Mutations in an antibody Fv modelled against a xylan-binding domain

The starting design was an antibody Fv whose heavy chain (HC) and light chain (LC) loops lay across the strands of its target, a carbohydrate binding module xylan-binding domain-containing protein. All structures and outcomes here came from a structural model and, though plausible, remain untested predictions.

Target: MPFAIVAFDDTQKSVTGTTETEIKYTRFANTVIKWTQMMIVATLWVSGGTGYLKIYIDSETSPRLQFSTTLTSETRFQDTFSIGDLSAGIHTVRVKLVNSGSYVTYNKLLEVYVR

Starting design: VH: EVKLHQSGAELVNPGASVKISCKAPGYFFDFSQIEWVKQRPGHGLEWIGEIQTSNGVTNYNEKFKDKATFTADTSSNTAYMQLSSLTSDDSAVYYCAKRTEGYWGQGTTVTVSS VL: DIELTQSPSSMYASLGERVTITCKASQDILGNLNWFQQKPGKSPKTLIYHAKRLQDGVPSRFSGSGSGQDYSLIISSLEFEDMGIYYCLQGYGLLATFGGGTKLELK

The predicted pose of the binder on its target:
Amino acid sequence: MPFAIVAFDDTQKSVTGTTETEIKYTRFANTVIKWTQMMIVATLWVSGGTGYLKIYIDSETSPRLQFSTTLTSETRFQDTFSIGDLSAGIHTVRVKLVNSGSYVTYNKLLEVYVR
Amino acid sequence: EVKLHQSGAELVNPGASVKISCKAPGYFFDFSQIEWVKQRPGHGLEWIGEIQTSNGVTNYNEKFKDKATFTADTSSNTAYMQLSSLTSDDSAVYYCAKRTEGYWGQGTTVTVSS
Amino acid sequence: DIELTQSPSSMYASLGERVTITCKASQDILGNLNWFQQKPGKSPKTLIYHAKRLQDGVPSRFSGSGSGQDYSLIISSLEFEDMGIYYCLQGYGLLATFGGGTKLELK
């Protein structure tokens, strides 16, 4: 099954420091086709330390996927995770950034796919 | 059905190298982080590291950074782990995994002759 | 590195018994904890992801709980097929780490 794109956002966002901060938010429907997997494509880099980009569904407090890097140039990450447990209806994807220290973590590209 | 297929058992001499393969369906391989795990007989699981298949970015457990090298070949949908300078401590079953989907390879037994 | 301390290292339990296995992290891992079962001679099998989420195909008698540094795997009513070794794994840090394992044997 091919992936279908449900969101695209290439606005550059950044967070300084160790407080997880939501930087992007999008919605998708699970009413017509019941999806089983989500794929995230994102770019991520830091000024220092270890930067994290974390993907949350709805009001969940544990991320379903995270990327981490110490690289200081924009780097593309991508991975899939299961969403087959989600109920029918509208769901949200929340994207948060955080750093291990007093450094900046950047995100620019965000692509969200389902199948 | 097994989603990750690993290469077969290896019997190797001390000081040699071995390369273990992990083949996955192409549709998800190009968009995956593949992890490698070691298990010595009678011991627990050890995380060796991971590779992002699309760009080759790797993270290694410090214990294994001079032992293991990860590569990926998107044209063959295969991740590889090379183990170098083998000693008896490297005798183990090695697994590949895709954690976010719950997929595990069947394991590859490496035996370093004494 | 983030250390995981799993308890107990081994235990015996009877069929139908409620079993709890714990995993304590050296720092807050924000629910980034998976549980695995490994039967003799087999690959590990994922039971629980993200601390509380049941993997597809895993019996509902398995559940996960916890937050912060303290996590538990619970088997509500032990069955014969549940014998094996159970592992936790944290994926919060740049480097993932496994707990030491818990061997579960039937009395």

Numbering runs sequentially along each chain, and residues without an HC or LC label belong to the target. The heavy chain covered the strand from Arg76 to Thr80, with HC Lys98 forming a salt bridge to Asp79, while HC Tyr27 rested against Arg115. The light chain lay along Pro63 to Ser68, and LC Arg53 paired with Glu60 and Asp85. Each step mutated the best design so far, called the parent, and was compared with it.

Step 1 made HC Thr100Val in CDR-H3, and predicted binding was weaker. The threonine had hydrogen-bonded to the Thr80 backbone and packed against Phe81, whereas the variant could not be placed reliably. Valine has nearly the same shape but no hydroxyl, which suggested that this position needed a polar group. The parent was kept.

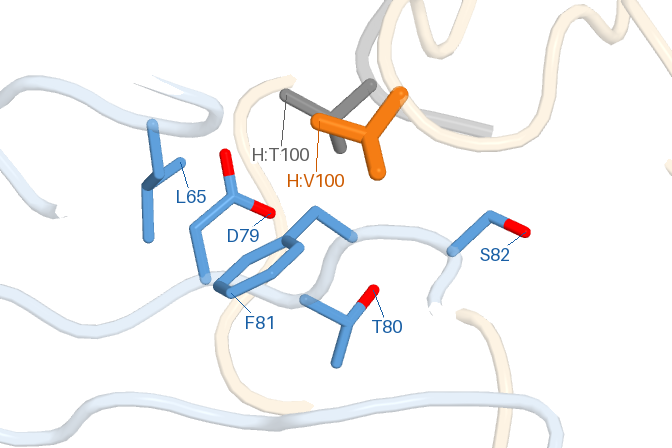
HC Thr100Val near Asp79, Thr80 and Phe81, with the old side chain gray, the new one orange and target residues blue. Each close-up shows one of several predicted models, with close polar atoms joined by dashes; the text counts only contacts that most of the models share.

Step 2 combined HC Ser54Gly with LC Leu30Lys, His50Ile and Gly91Leu. Predicted binding weakened, and the parent stayed. LC His50 in CDR-L2 had hydrogen-bonded to the backbone of Pro63 and Arg64, which an isoleucine side chain cannot do, and HC Ser54 had lain against Gln78. With no dependable pose for the variant, the cause remained uncertain.

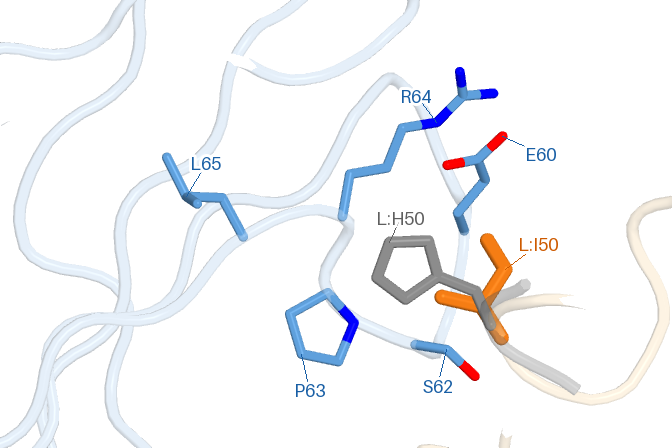
LC His50Ile beside Ser62, Pro63 and Arg64.

In step 3, HC Tyr27Arg and Phe31Arg in CDR-H1 gave weaker predicted binding and were dropped. The tyrosine had packed against Arg115, and the phenylalanine against Met39 and Gln78. The model found no convincing placement afterwards, perhaps because positive charge had been introduced near Arg115.

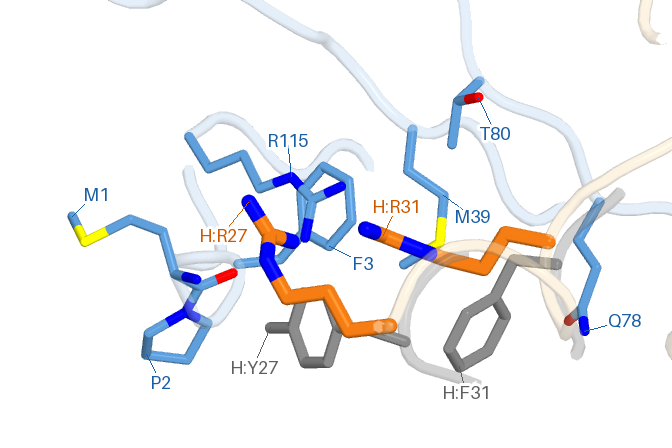
HC Tyr27Arg and Phe31Arg near Met39, Gln78 and Arg115.

Step 4 introduced HC Phe31Tyr, Ser32Asn and Thr100Tyr with LC Gly31Thr. The variant was predicted to bind more weakly and was discarded. Every mutation enlarged a side chain, including HC Thr100 beside Thr80 and HC Ser32 at the edge of Gln78 and Asp79. Crowding was possible, but the pose was too uncertain to show it.

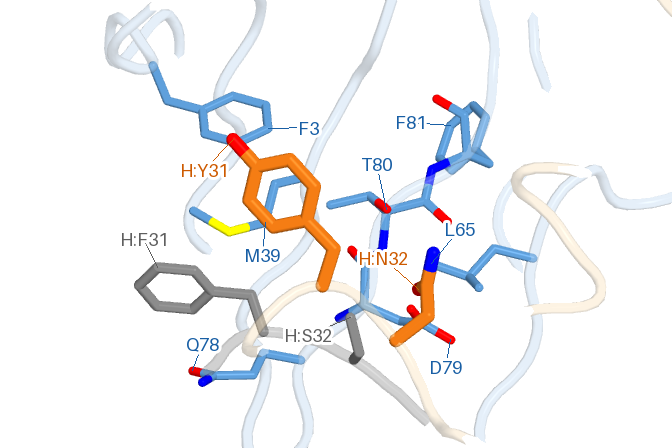
HC Phe31Tyr and Ser32Asn near Met39, Gln78 and Asp79.

For step 5, HC Thr100Asn with LC Gly91His and Tyr92Phe, predicted binding came out weaker, leaving the parent unchanged. Both LC positions, in CDR-L3, had bonded to Gln66 through their backbones, and LC Tyr92 had also packed against Lys54. No reliable complex emerged to show which contacts had suffered.

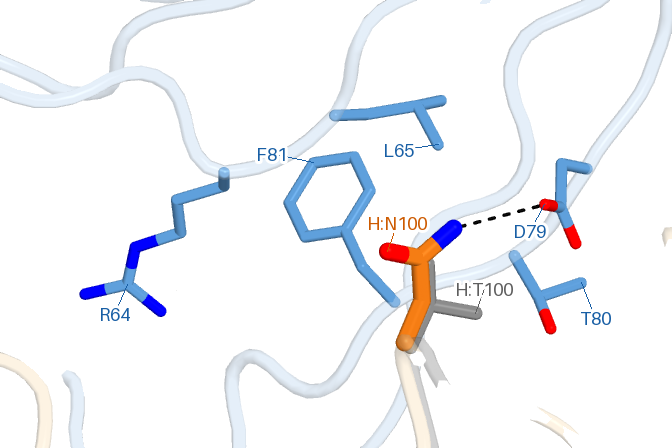
HC Thr100Asn beside Asp79, Thr80 and Phe81.

Step 6 made HC Gln52Asn and Thr100Asn with LC Leu30Met and Gly91His. Predicted binding was stronger, and the variant became the parent. HC Asn100 hydrogen-bonded to Asp79 instead of the Thr80 backbone and still packed against Phe81; its amide is a natural donor to a carboxylate. The shorter HC Asn52 gave up a bond to the Gln78 backbone, LC His91 kept its backbone bond to Gln66, and LC Met30 only grazed Pro63. Two of these mutations had also appeared in step 5, so their value seemed to depend on the accompanying changes.

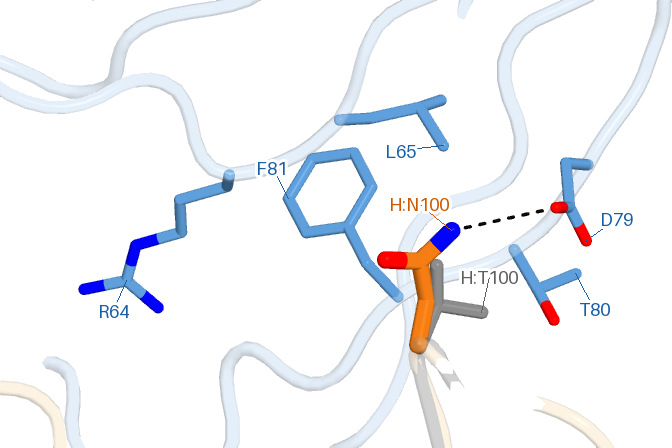
HC Thr100Asn with Leu65, Asp79 and Phe81.

Step 7, LC Leu94Met in CDR-L3, left predicted binding essentially unchanged. The leucine had packed against Ser68, and the longer, more flexible methionine also reached Thr50 and Thr69. The wider contact brought no evident benefit, and the parent was retained.

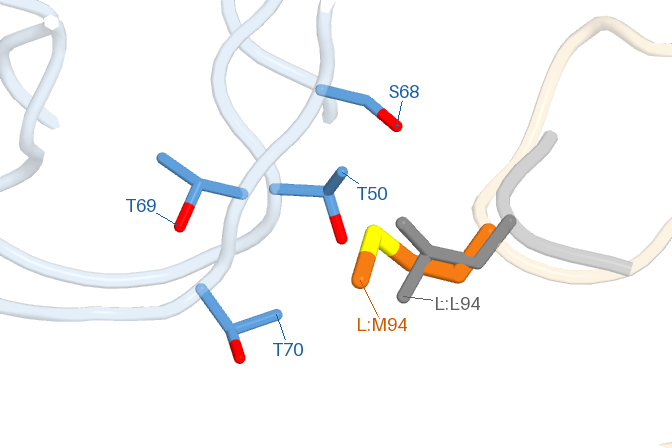
LC Leu94Met near Thr50, Ser68 and Thr69.

In step 8, HC Glu101Gln with LC Tyr92Phe and Leu94Met strengthened predicted binding, and all three were carried forward. HC Glu101 in CDR-H3 had bonded to Gln37, Thr80 and the Phe81 backbone, while the glutamine bonded to Asp79 and Thr80. Replacing a negative charge with a hydrogen-bond donor plausibly suited the acidic Asp79. LC Phe92 exchanged its backbone bond to Gln66 for packing against Tyr52 and Ser100, and LC Met94 lay along Ser68 to Thr70. The methionine had been neutral alone, pointing to the other mutations without separating them.

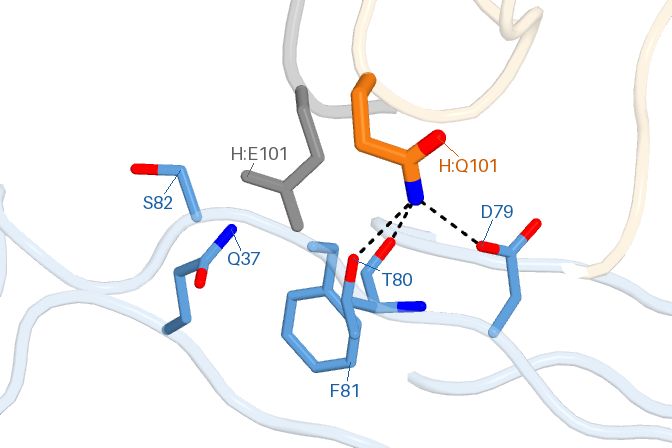
HC Glu101Gln near Gln37, Asp79 and Thr80.

Step 9 paired HC Ser54Asp with LC Phe92Leu. Predicted binding was far weaker, so neither was kept. HC Ser54 in CDR-H2 had bonded to the Arg76 backbone; the aspartate bonded to the Gln78 backbone, and HC Ser32 lost its own bond there. LC Leu92 still met Tyr52 but no longer Ser100. A charge against the strand, the loss of an aromatic ring, or both could have been responsible.

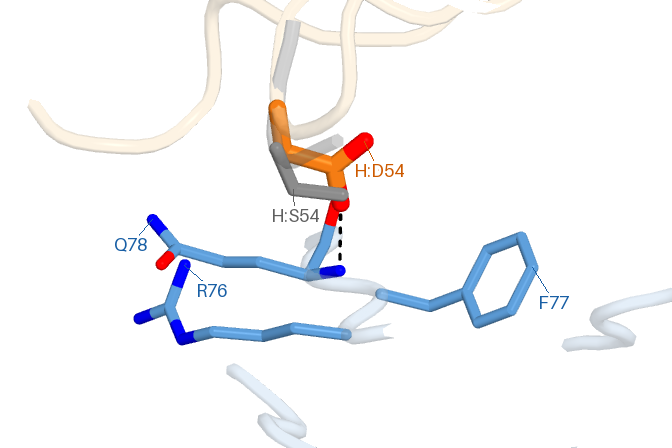
HC Ser54Asp beside Arg76, Phe77 and Gln78.

With LC Gly93Asn in step 10, predicted binding grew stronger, giving a new parent. The glycine in CDR-L3 had offered only a backbone bond to Tyr52. Asparagine preserved this and added a side-chain hydrogen bond to Thr50 in a target loop. That probably explained the gain, which came despite HC Ser54 losing its bond to Arg76.

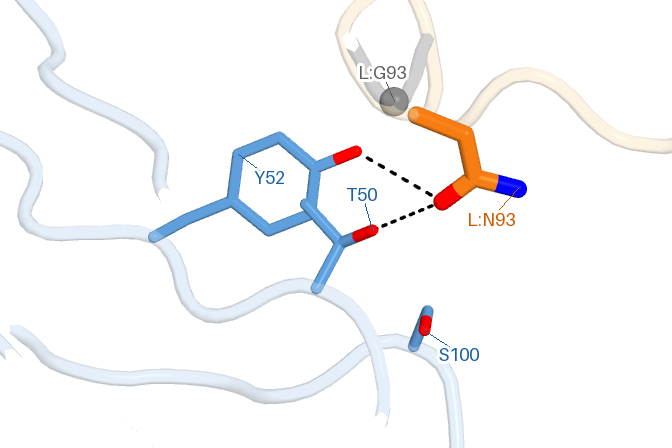
LC Gly93Asn near Thr50, Tyr52 and Ser100.

Step 11 made HC Phe29Ile and Phe31Leu, and the stronger predicted binding carried both forward. Neither phenylalanine had a persistent target contact in this parent, and of the replacements only HC Ile29 brushed Arg115. However, the neighbouring HC Phe28 gained backbone hydrogen bonds to Gln37 and Arg115. The smaller side chains may have let CDR-H1 settle against the target.

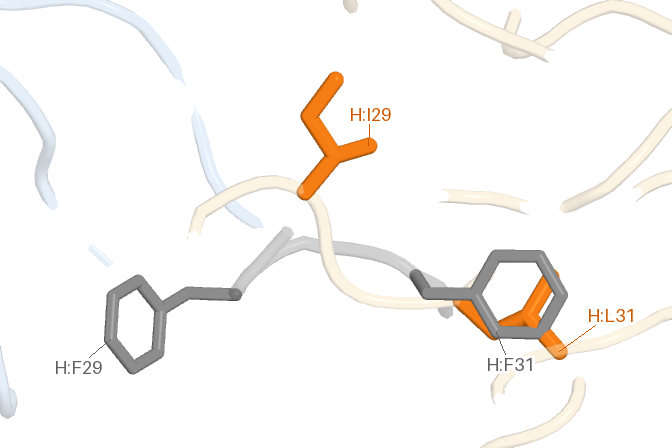
HC Phe29Ile and Phe31Leu, with no target residue close enough to be drawn.

Step 12, comprising HC Asn52Leu and Ser54Tyr with LC Met94Phe, made predicted binding much weaker, and the parent stood. HC Asn52 had lightly touched Phe77, HC Ser54 had bonded to the Gln78 backbone, and LC Met94 had packed against Thr50, Ser68 and Thr69. The rigid rings may not have fitted these spaces, though the model gave no trustworthy pose.

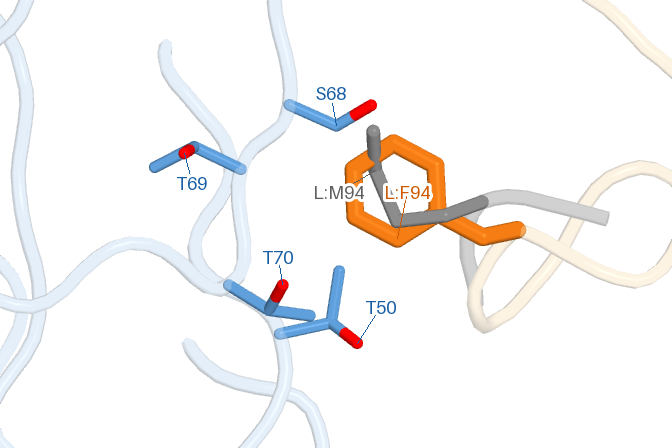
LC Met94Phe near Thr50, Ser68 and Thr69.

In step 13, HC Asn52Tyr and Asn100Thr with LC Met94Ile led to far weaker predicted binding and were set aside. HC Asn100 had packed against Leu65 and bonded to Asp79, contacts that the shorter threonine might not reach. Added bulk at HC 52 or branching at LC 94 could also have interfered, but the variant's placement was unresolved.

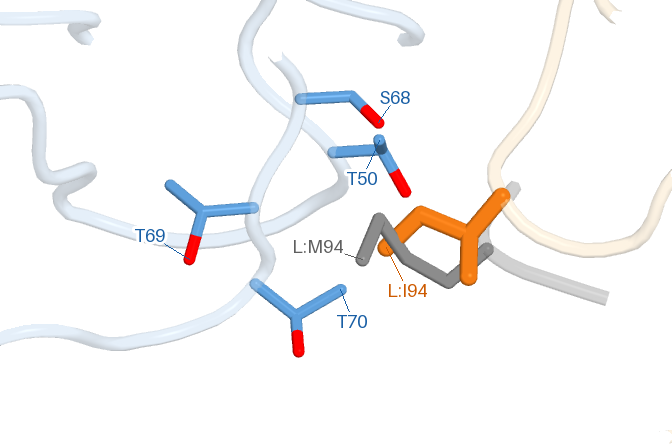
LC Met94Ile beside Ser68, Thr69 and Thr70.

Step 14 changed the framework with LC Tyr49Asn and CDR-L3 with LC Leu95Ser and Ala96Leu. Predicted binding was stronger, and this variant replaced the parent. The tyrosine had only skimmed Pro63 and Arg64, and none of the new residues touched the target consistently. Elsewhere, HC Phe28 gained packing against Arg115 and LC Met30 against Thr18, while LC Asp56 lost a bond to Ser82. The effect was presumably indirect, and the contacts did not clearly explain it.

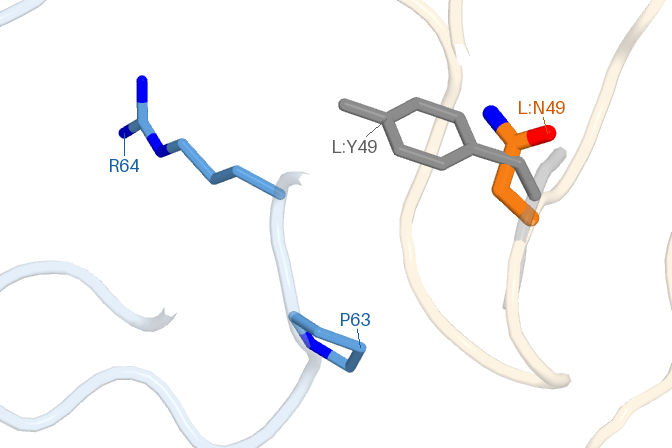
LC Tyr49Asn near Pro63 and Arg64.

Step 15 made LC His91Glu, which weakened predicted binding and was not retained. The histidine had lightly contacted Tyr52 and Gln66, and the glutamate only Tyr52. HC Arg99 gained a bond to Ser68, but HC Gln101 lost its bond to Asp79. The new charge may have disturbed the adjacent CDR-H3.

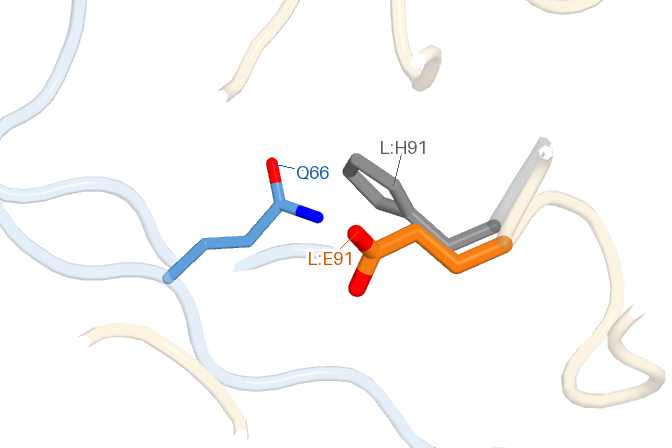
LC His91Glu beside Gln66.

For step 16, HC Ile34Val, Asn52Asp and Asn100Thr, predicted binding was much weaker, and the parent remained. HC Asn100 had packed against Leu65 and bonded to the Gln66 backbone. The variant adopted a different pose, with HC Thr100 at Asp10 and Thr11, HC Asp52 bonded to Ser14, and HC 34 still out of contact. As in step 13, both asparagines had been replaced together, suggesting that at least one helped hold the parent's pose.

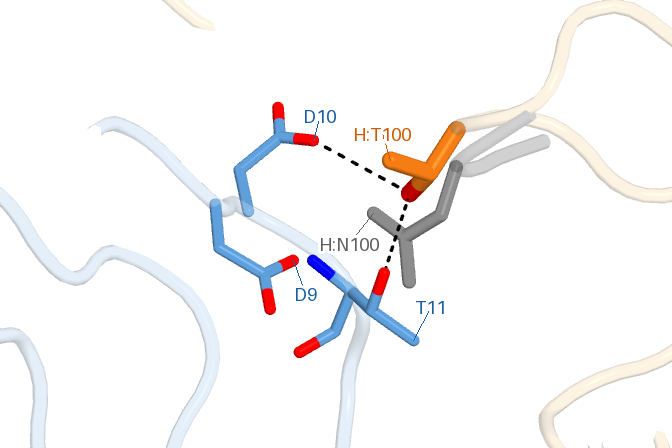
HC Asn100Thr with Asp9, Asp10 and Thr11.

Step 17 combined HC Phe28Arg with LC Asn32Leu and Asn93Asp. The variant was predicted to bind far more weakly and was dropped. HC Arg28 lost the phenylalanine's backbone bond to Gln37 and packing against Arg115, possibly through charge repulsion. LC Leu32 in CDR-L1 packed against Pro63 but could not reproduce the asparagine's hydrogen bond to Gln66. LC Asp93 lost a light contact with Thr50.

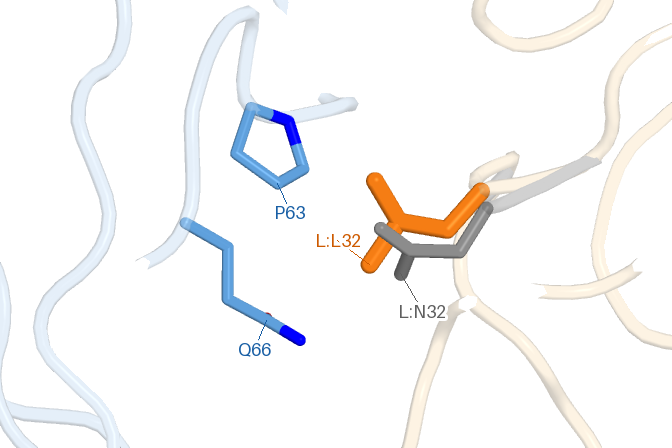
LC Asn32Leu near Pro63 and Gln66.

The best design was that of step 14, with far stronger predicted binding than the start and a confidently modelled interface. It carried HC Phe29Ile, Phe31Leu, Gln52Asn, Thr100Asn and Glu101Gln, and LC Leu30Met, Tyr49Asn, Gly91His, Tyr92Phe, Gly93Asn, Leu94Met, Leu95Ser and Ala96Leu.

Final design: VH: EVKLHQSGAELVNPGASVKISCKAPGYFIDLSQIEWVKQRPGHGLEWIGEINTSNGVTNYNEKFKDKATFTADTSSNTAYMQLSSLTSDDSAVYYCAKRNQGYWGQGTTVTVSS VL: DIELTQSPSSMYASLGERVTITCKASQDIMGNLNWFQQKPGKSPKTLINHAKRLQDGVPSRFSGSGSGQDYSLIISSLEFEDMGIYYCLQHFNMSLTFGGGTKLELK

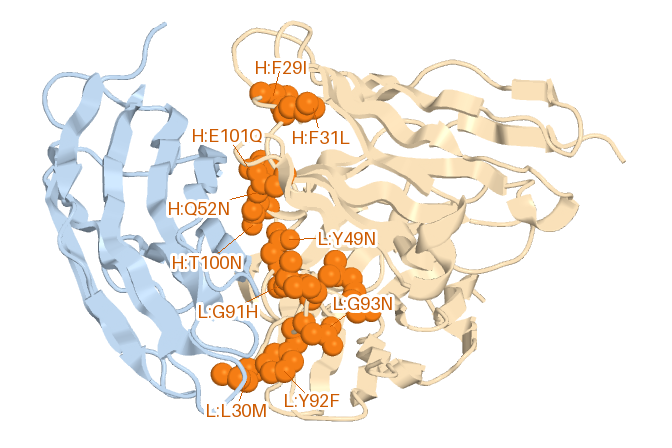
The final complex, with the target pale blue, the binder pale orange and side chains that differ from the start as orange spheres.

Overall, the predictions favored small or amide-bearing, uncharged side chains along the target's strands. HC Ser32, Ser54 and Asn55 bonded to the backbone at Gln78 and Arg76, HC Gln101 to Asp79 and Thr80, and HC Asn100 and LC Asn32 to Gln66. Rings suited the flanks, with HC Tyr27 and Phe28 at Arg115, LC His50 at Pro63 and Gln66, and LC Phe92 at Tyr52 and Ser100. LC Arg53 supplied a salt bridge to Glu60. Asparagine was preferred to glycine at LC 93, while leucine and methionine performed alike at LC 94.

Single mutations argued against valine at HC 100 and glutamate at LC 91. With less certainty, because the changes came in groups, the predictions also disfavored arginine in CDR-H1 near Arg115, bulky or acidic residues at HC 52 and 54, and nonpolar replacements for LC Asn32 and His50.